# Review of minibinder designs against a bacterial CRM domain-containing protein

The target was a bacterial CRM domain-containing protein.

Target sequence: MTGKERAVFRKQANTLTPIFQIGKGDISDNMVEAVDAALEKRELIKLSVLETAGLSARDAAEMLSAATGSEVIQCIGRKFVLYRKREED

Starting binder sequence: NLENPTAGMPPKERRHFAKLMANMMRLYQVGMSREQKREILRSQAETKAEKGRITEETVRILFELFDKFMQ

Predicted starting complex, target first:
């Protein structure tokens, strides 16, 4: 991903509302599956990490991006944004 | 073979294999169990194989490399 492409995604990320909240549970297999499906549908999604979580936002972003094969576009405060381009046949 | 794992791969298959290898390297660095990392990578590889993007032989090579690196 180029720096120009990243800047575009960061602007788009600023207007996103989180669609997942990470709480007391670790990142479960069910959450990975749900995040994977959301990335396939939307390509760019925002998540929040509740203060009750045992994970930092940075750690959660790294774990989920690795688990879903996505990129971390931004991580600000307790929110982060993942991007994964849909693969064409 | 592990010495030259992409030998003879078509360009499209090589590209998808490279993505799986990059994901394996990222998984290496996160705080998940070896078993969970293996299952995540398997799901990614199986999805690509079902879509005809990689062969079953390429999946076998991937997991030979996983077993070697992720001990």
């Amino acid at each position: 991903m180029t720096g120009k492409e990243r800047a575009v995604f960061r602007k788009q990320a600023n207007t996103l509302t989180p669609i997942f909240q990470i709480g007391k549970g670790d990142i479960s297999d069910n959450m990975v599956e749900a995040v994977d499906a959301a990335l396939e549908k939307r390509e760019l999604i925002k998540l929040s990490v509740l203060e009750t979580a045992g994970l930092s936002a940075r750690d959660a972003a790294e774990m989920l991006s690795a688990a879903t094969g996505s990129e971390v576009i931004q991580c600000i405060g307790r929110k982060f944004v993942l991007y994964r381009k849909r693969e064409e046949d | 073979n592990l010495e030259n794992p992409t030998a003879g791969m078509p360009p499209k298959e090589r590209r998808h294999f490279a993505k799986l290898m990059a994901n394996m390297m990222r998984l290496y660095q996160v705080g998940m169990s070896r078993e969970q990392k293996r299952e995540i990578l398997r799901s990614q590889a199986e999805t690509k194989a079902e879509k005809g993007r990689i062969t079953e032989e390429t999946v076998r090579i991937l997991f030979e490399l996983f077993d070697k690196f992720m001990q």

All structures and binding outcomes described here were predicted computationally, and none was measured.

## The binder's first helix and the adjoining loop

The first design altered the starting binder by H16Y and R26D, and its predicted grip on the target loosened. In the binder's first helix, His16 had only grazed target Glu87, whereas Arg26 had hydrogen-bonded to the backbone of target Ser65 and Ser70 and rested against Ser65 and Ala66. The mutant could not be placed reliably. Aspartate is short and cannot donate those hydrogen bonds, which made R26D the likelier cause, although neither mutation was tested alone. The starting binder remained the current lead.

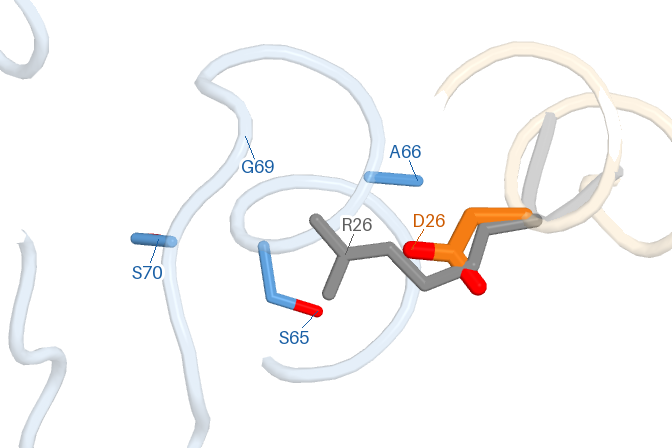
R26D overlaid on the earlier design's pose, with the old side chain gray, the new one orange, and target Ser65, Ala66, Gly69 and Ser70 blue. Here and below, any dashes link polar atoms that lie close in one sampled model; some don't hold up in repeat predictions, and the text doesn't count them.

With M32V, in the loop after that helix, predicted binding went down against the current lead. Binder Met32 had packed against target Met63, and no dependable pose emerged with valine. Valine is also hydrophobic, but its short, branched side chain probably could not reach as far.

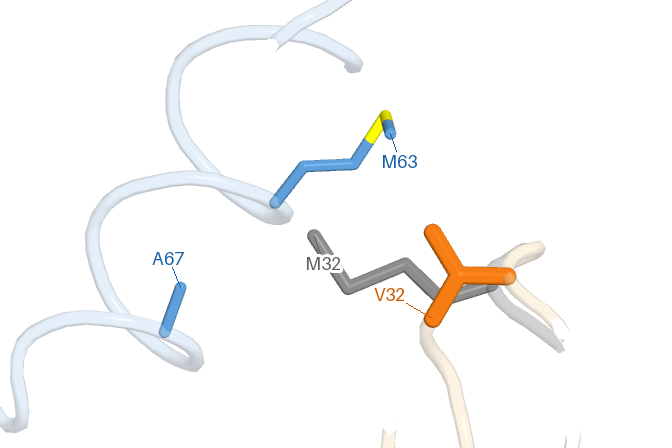
M32V overlaid on the earlier pose, with target Met63 and Ala67.

## Polar contacts at target Asp29 and Glu87

The binder with Q36H, in its second helix, was expected to bind less avidly than the current lead. Gln36 had formed a hydrogen bond with target Asp29, while the mutant's binding mode was uncertain. Histidine can also form hydrogen bonds, but its rigid ring may not have presented a donor where the flexible glutamine did.

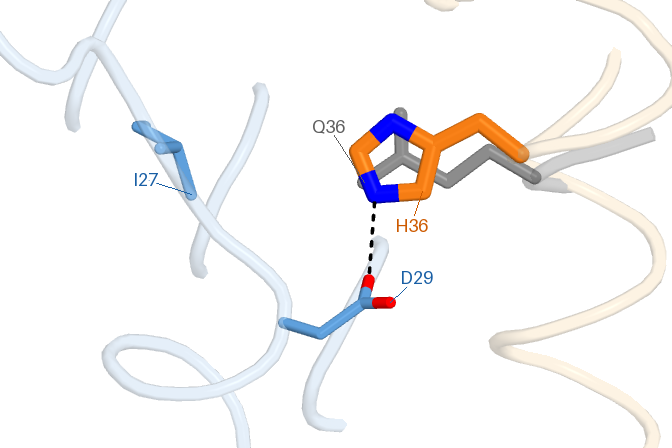
Q36H beside target Ile27 and Asp29.

R53Y, in the loop following the binder's second helix, left the modelled grip about as it was. Arg53 had lain against target Glu87, formed a salt bridge with it and hydrogen-bonded to the backbone of Glu87 and Glu88. Tyrosine leaned on target Asp89 instead. The even trade suggested that the arginine's polar contacts with the acidic tail were replaceable. The mutation was not carried forward.

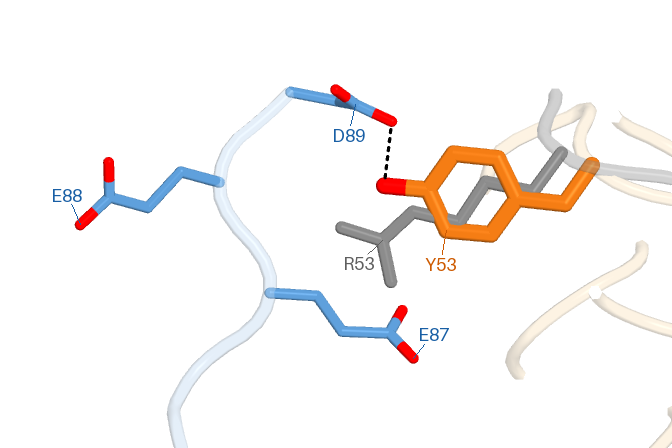
R53Y with target Glu87, Glu88 and Asp89.

K19R and L27V, both in the binder's first helix, together put predicted binding below that of the current lead. Lys19 had made a salt bridge with target Glu87, and Leu27 had covered target Ala66. The new contacts could not be assigned with confidence. Arginine preserves the charge but changes its geometry, while valine is shorter than leucine and less suited to a helix, so either could have contributed.

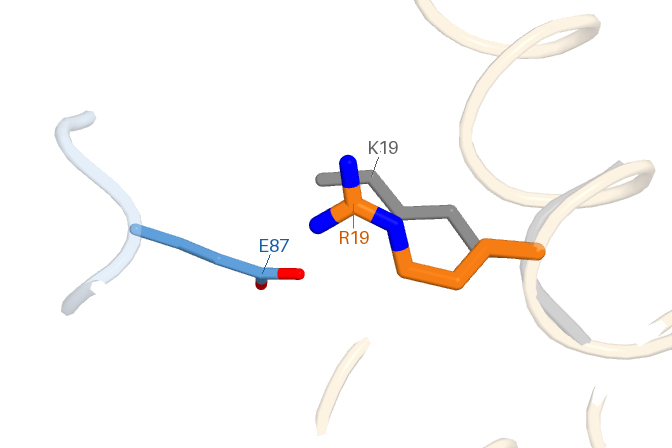
K19R overlaid on the earlier pose, with target Glu87.

A design combining Q36S and R53M was predicted to hold the target less tightly than the current lead. It replaced the binder side chains that had engaged target Asp29 and the Glu87–Glu88 stretch, and it yielded no trustworthy pose. Because position 53 had already tolerated tyrosine, a serine too short to reach Asp29 was a plausible explanation, though a cost from methionine could not be excluded.

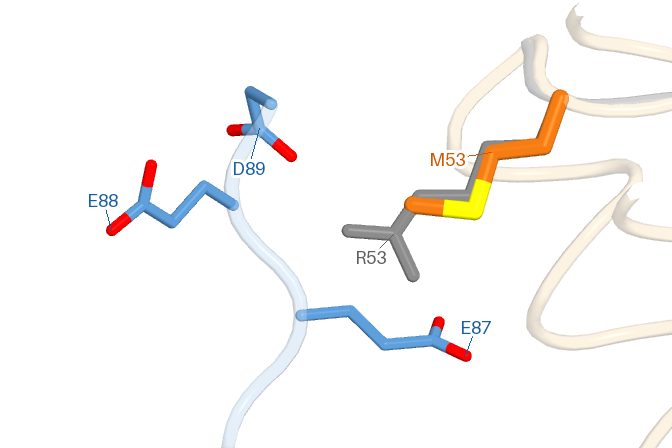
R53M overlaid on the earlier pose, with target Glu87, Glu88 and Asp89.

## The end of the target helix around Ala67

The binder was next altered by N23L, in its first helix, and its computed hold weakened. Asn23 had made only glancing contact with target Gly69, and the leucine variant had no well-defined placement. So faint a contact did not explain the result.

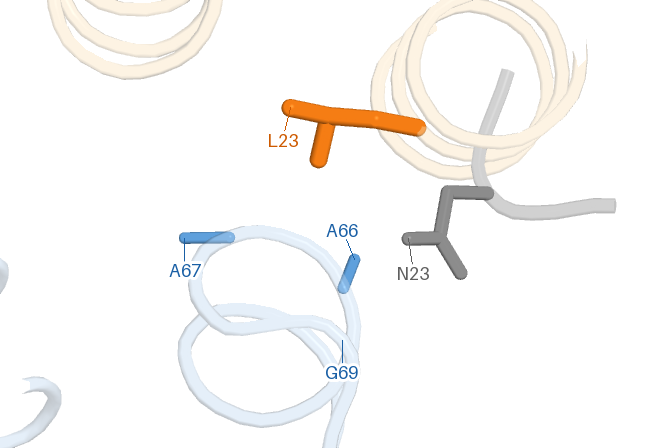
N23L near target Ala66, Ala67 and Gly69.

For I40L, in the binder's second helix, predicted binding was down relative to the current lead. Ile40 had sat against target Ala67, but where the leucine lay was unclear. The two side chains share size and hydrophobicity and differ in branching, which suggested that shape mattered against this small alanine.

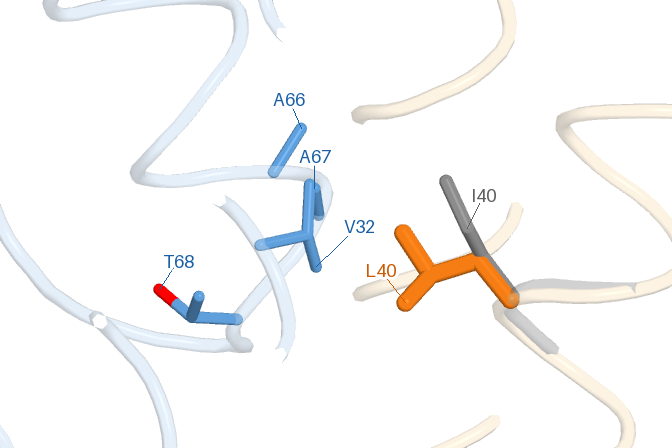
I40L overlaid on the earlier pose, with target Val32, Ala66, Ala67 and Thr68.

## The second helix opposite target Asp36

The binder with T47R was expected to bind more avidly than the current lead. Thr47, in the second helix, had no consistent partner, whereas arginine reached target Asp36 and formed a salt bridge. It also came near the like charge of target Arg84, and binder Arg53 lost its packing against target Glu87. The new ion pair apparently outweighed these possible costs, and this design became the current lead.

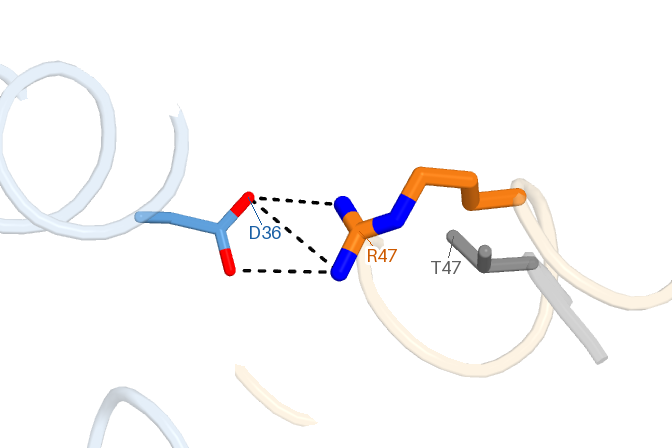
T47R with target Asp36.

## The hydrophobic surface at target Met63 and Ala66

Adding M32W to the T47R binder loosened its predicted grip. The loop methionine had lain against target Met63, and the tryptophan variant settled into no convincing pose. Since valine had also fared worse, hydrophobicity alone seemed insufficient here, and the fused rings of tryptophan may have been too bulky.

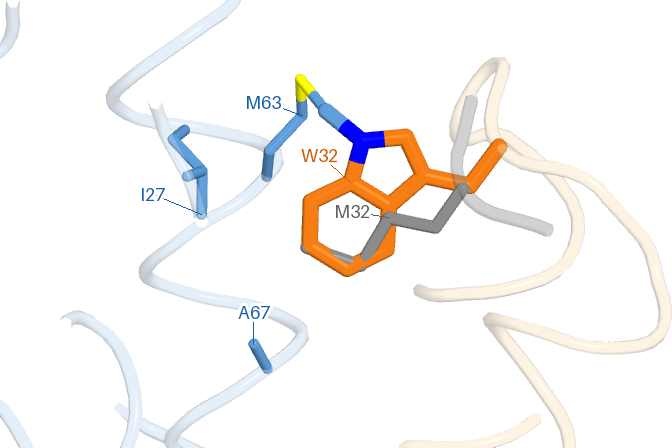
M32W with target Ile27, Met63 and Ala67.

L27R, in the binder's first helix, sent predicted binding far below that of the current lead. Leu27 had provided a nonpolar contact with target Ala66, and no reliable complex was obtained with arginine. An alanine methyl group offers nothing to compensate a charge, so partly burying arginine there would probably have been costly.

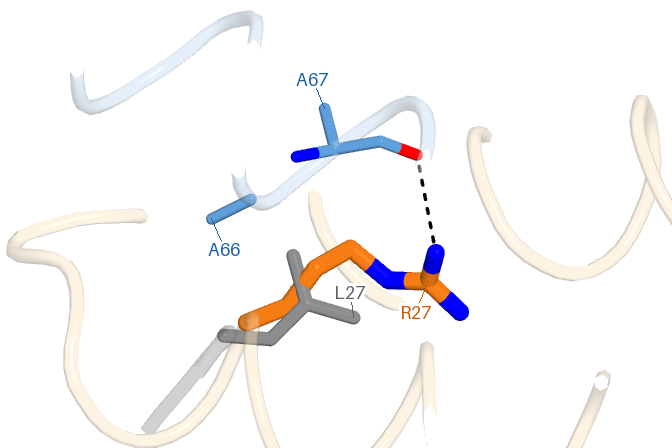
L27R beside target Ala66 and Ala67.

The binder with L27F was predicted to bind less avidly than the current lead. Phenylalanine kept the nonpolar character of the leucine that had touched target Ala66, but its own contacts remained unresolved. The loss was smaller than with arginine, consistent with a site that disfavored charge most but also fitted leucine better than a rigid ring.

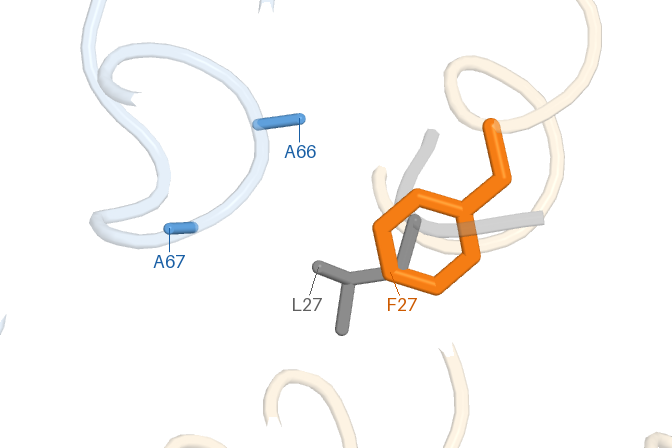
L27F beside target Ala66 and Ala67.

Altering the binder's loop by M32F tightened its modelled grip. Where methionine had touched only target Met63, phenylalanine packed against target Ile27, Val32, Met63 and Ala67. Nearby, binder Val30 gained contact with target Glu62. A single aromatic ring appeared to fill a hydrophobic patch for which valine was too small and tryptophan too large. M32F joined T47R in the current lead.

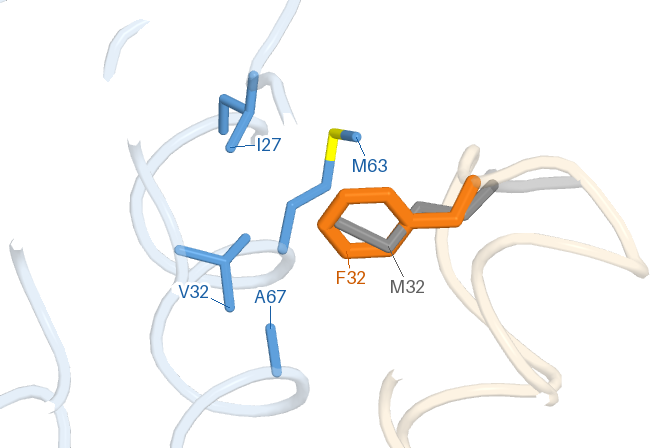
M32F among target Ile27, Val32, Met63 and Ala67.

## The acidic face at target Asp29 and Glu33

With E39R and S43R in the binder's second helix, predicted binding rose far above that of the current lead. Neither Glu39 nor Ser43 had maintained contact with the target. Arg39 formed a salt bridge with target Asp29, while Arg43 lay against both Asp29 and Glu33 and paired with their charges. Binder Arg53 also gained a hydrogen bond to the backbone of target Glu87.

Binder positions 39, 43 and 47 fall on successive helical turns, so their arginines formed a positive stripe opposite target Asp29, Glu33 and Asp36. Removing the negative Glu39 from this neighborhood may also have helped. The separate contributions of the two mutations were unknown, and both were carried into the current lead.

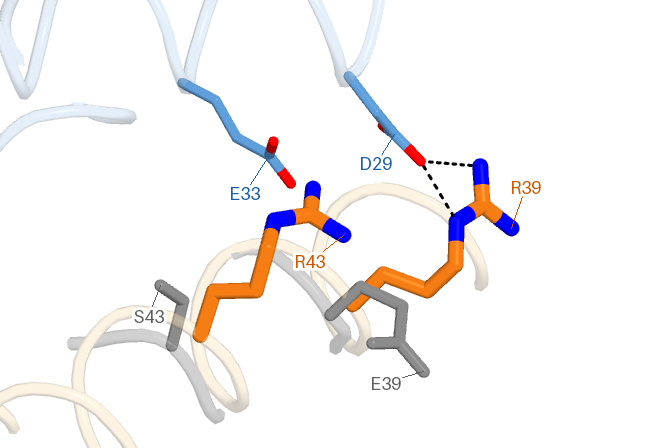
S43R and E39R with target Asp29 and Glu33.

## Flanking contacts along the binder's helices and loop

The binder with K19Y and V30M was expected to bind less tightly than the current lead. In the first helix, Tyr19 exchanged the lysine's salt bridge with target Glu87 for a hydrogen bond to the backbone of target Gly69. In the loop, Met30 touched target Glu62, Met63 and Ala66, just as valine had. The backbone hydrogen bond made by binder Arg53 moved from target Glu87 to Glu88. The lost ion pair or a poorer fit of the longer methionine could have been responsible, and neither mutation was kept.

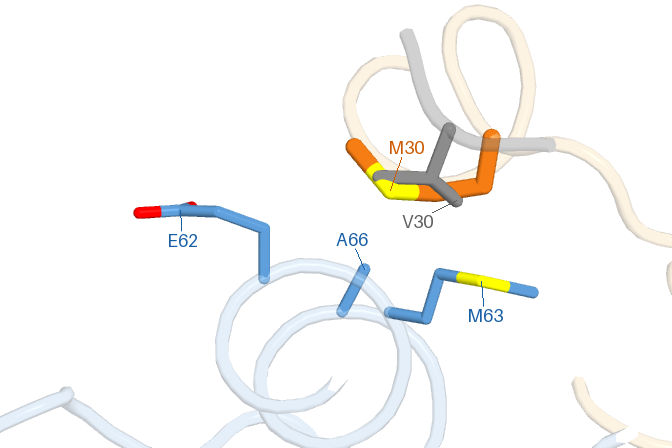
V30M with target Glu62, Met63 and Ala66.

K51R, in the binder's second helix, kept the predicted grip roughly unchanged. Lys51 had formed a salt bridge with target Glu40, whereas arginine only brushed Glu40, Glu87 and Asp89. Binder Arg53 again switched its backbone partner from target Glu87 to Glu88. A positive charge near these acids may have mattered more than one particular pairing. The current lead retained lysine.

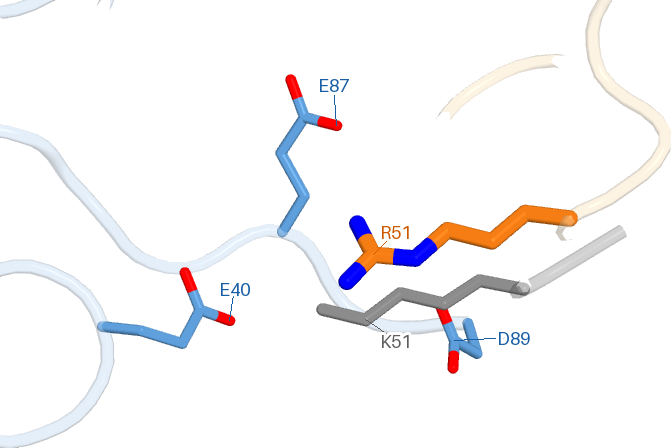
K51R near target Glu40, Glu87 and Asp89.

With R47K, one turn earlier in the same helix, computed binding was about level with the current lead. Lysine preserved the arginine's salt bridge with target Asp36 and added one with Glu33. The extra pairing brought no evident benefit, perhaps because binder Arg43 already engaged Glu33. Either long, positive side chain seemed adequate, and Arg47 stayed.

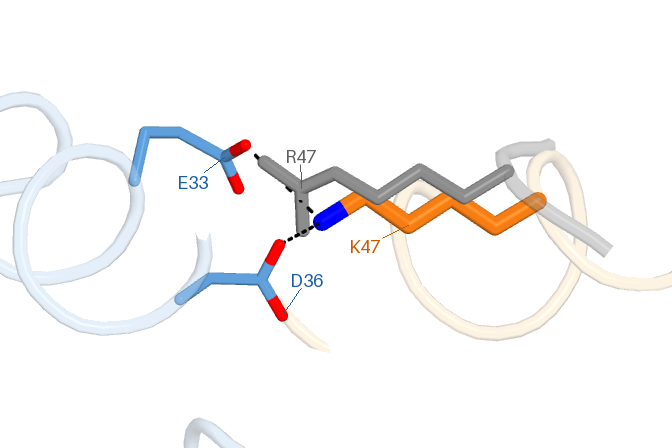
R47K with target Glu33 and Asp36.

The binder with the loop mutation V30K was predicted to bind far less avidly than the current lead. Lysine rested against target Glu62, Met63 and Ala66, the same partners as valine, so the contacts alone did not explain the drop. One possibility was that the charge lost hydration beside Met63 and Ala66 without gaining a salt bridge to Glu62. Valine was retained.

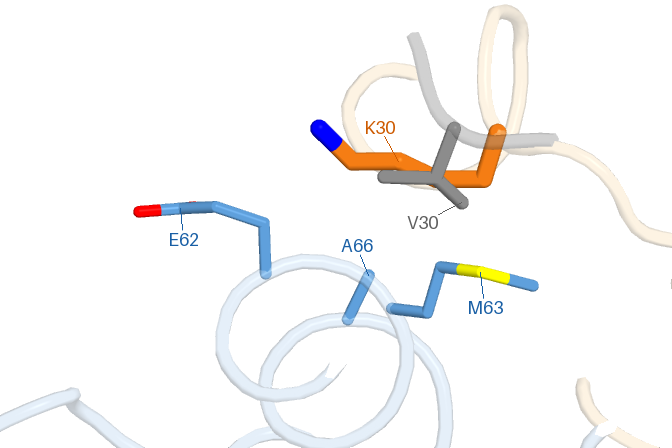
V30K with target Glu62, Met63 and Ala66.

## The whole interface

The best design overall carried M32F, E39R, S43R and T47R. It was predicted to bind far better than the starting binder, and its interface was modelled with confidence.

Final binder sequence: NLENPTAGMPPKERRHFAKLMANMMRLYQVGFSREQKRRILRRQAERKAEKGRITEETVRILFELFDKFMQ

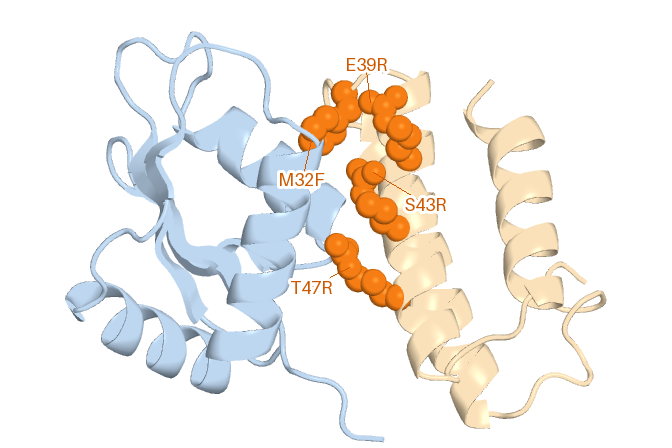
The final complex, with the target pale blue, the binder pale orange and the side chains that differ from the start shown as orange spheres.

The predictions favored a closely fitted nonpolar center. Binder Phe32 covered target Ile27, Met63 and Ala67 in the final complex, and it outperformed methionine, which in turn had outperformed valine and tryptophan. Around it, the preferred binder side chains were aliphatic: Leu27 on target Ala66, Val30 across Glu62, Met63 and Ala66, and Ile40 on Ala67.

Beside that center, they favored long, positive side chains along the binder's second helix. Arg39 and Arg43, tested only as a pair, met target Asp29 and Glu33, and either arginine or lysine at position 47 served target Asp36. Binder position 51, near target Glu40, also accepted both, and position 53 tolerated tyrosine.

The favored design also preserved the binder's original polar anchors. Arg26 bonded to the backbone of target Ser65 and Ser70, Gln36 to target Asp29 and the backbone of Ile27, and Gln44 to the backbone of target Ala67, while Lys19 paired with target Glu87. Support was most direct for Gln36, since Arg26 and Lys19 were changed only alongside other residues and Gln44 was never varied.

The predictions most strongly disfavored positive charge at binder positions 27 and 30, despite the many acids on the target. They also went against phenylalanine at 27, histidine at 36, and leucine at 23 or 40. The preferred binder placed its charges where they could reach the target's carboxylates and met the nonpolar patch with uncharged side chains of matching size and shape.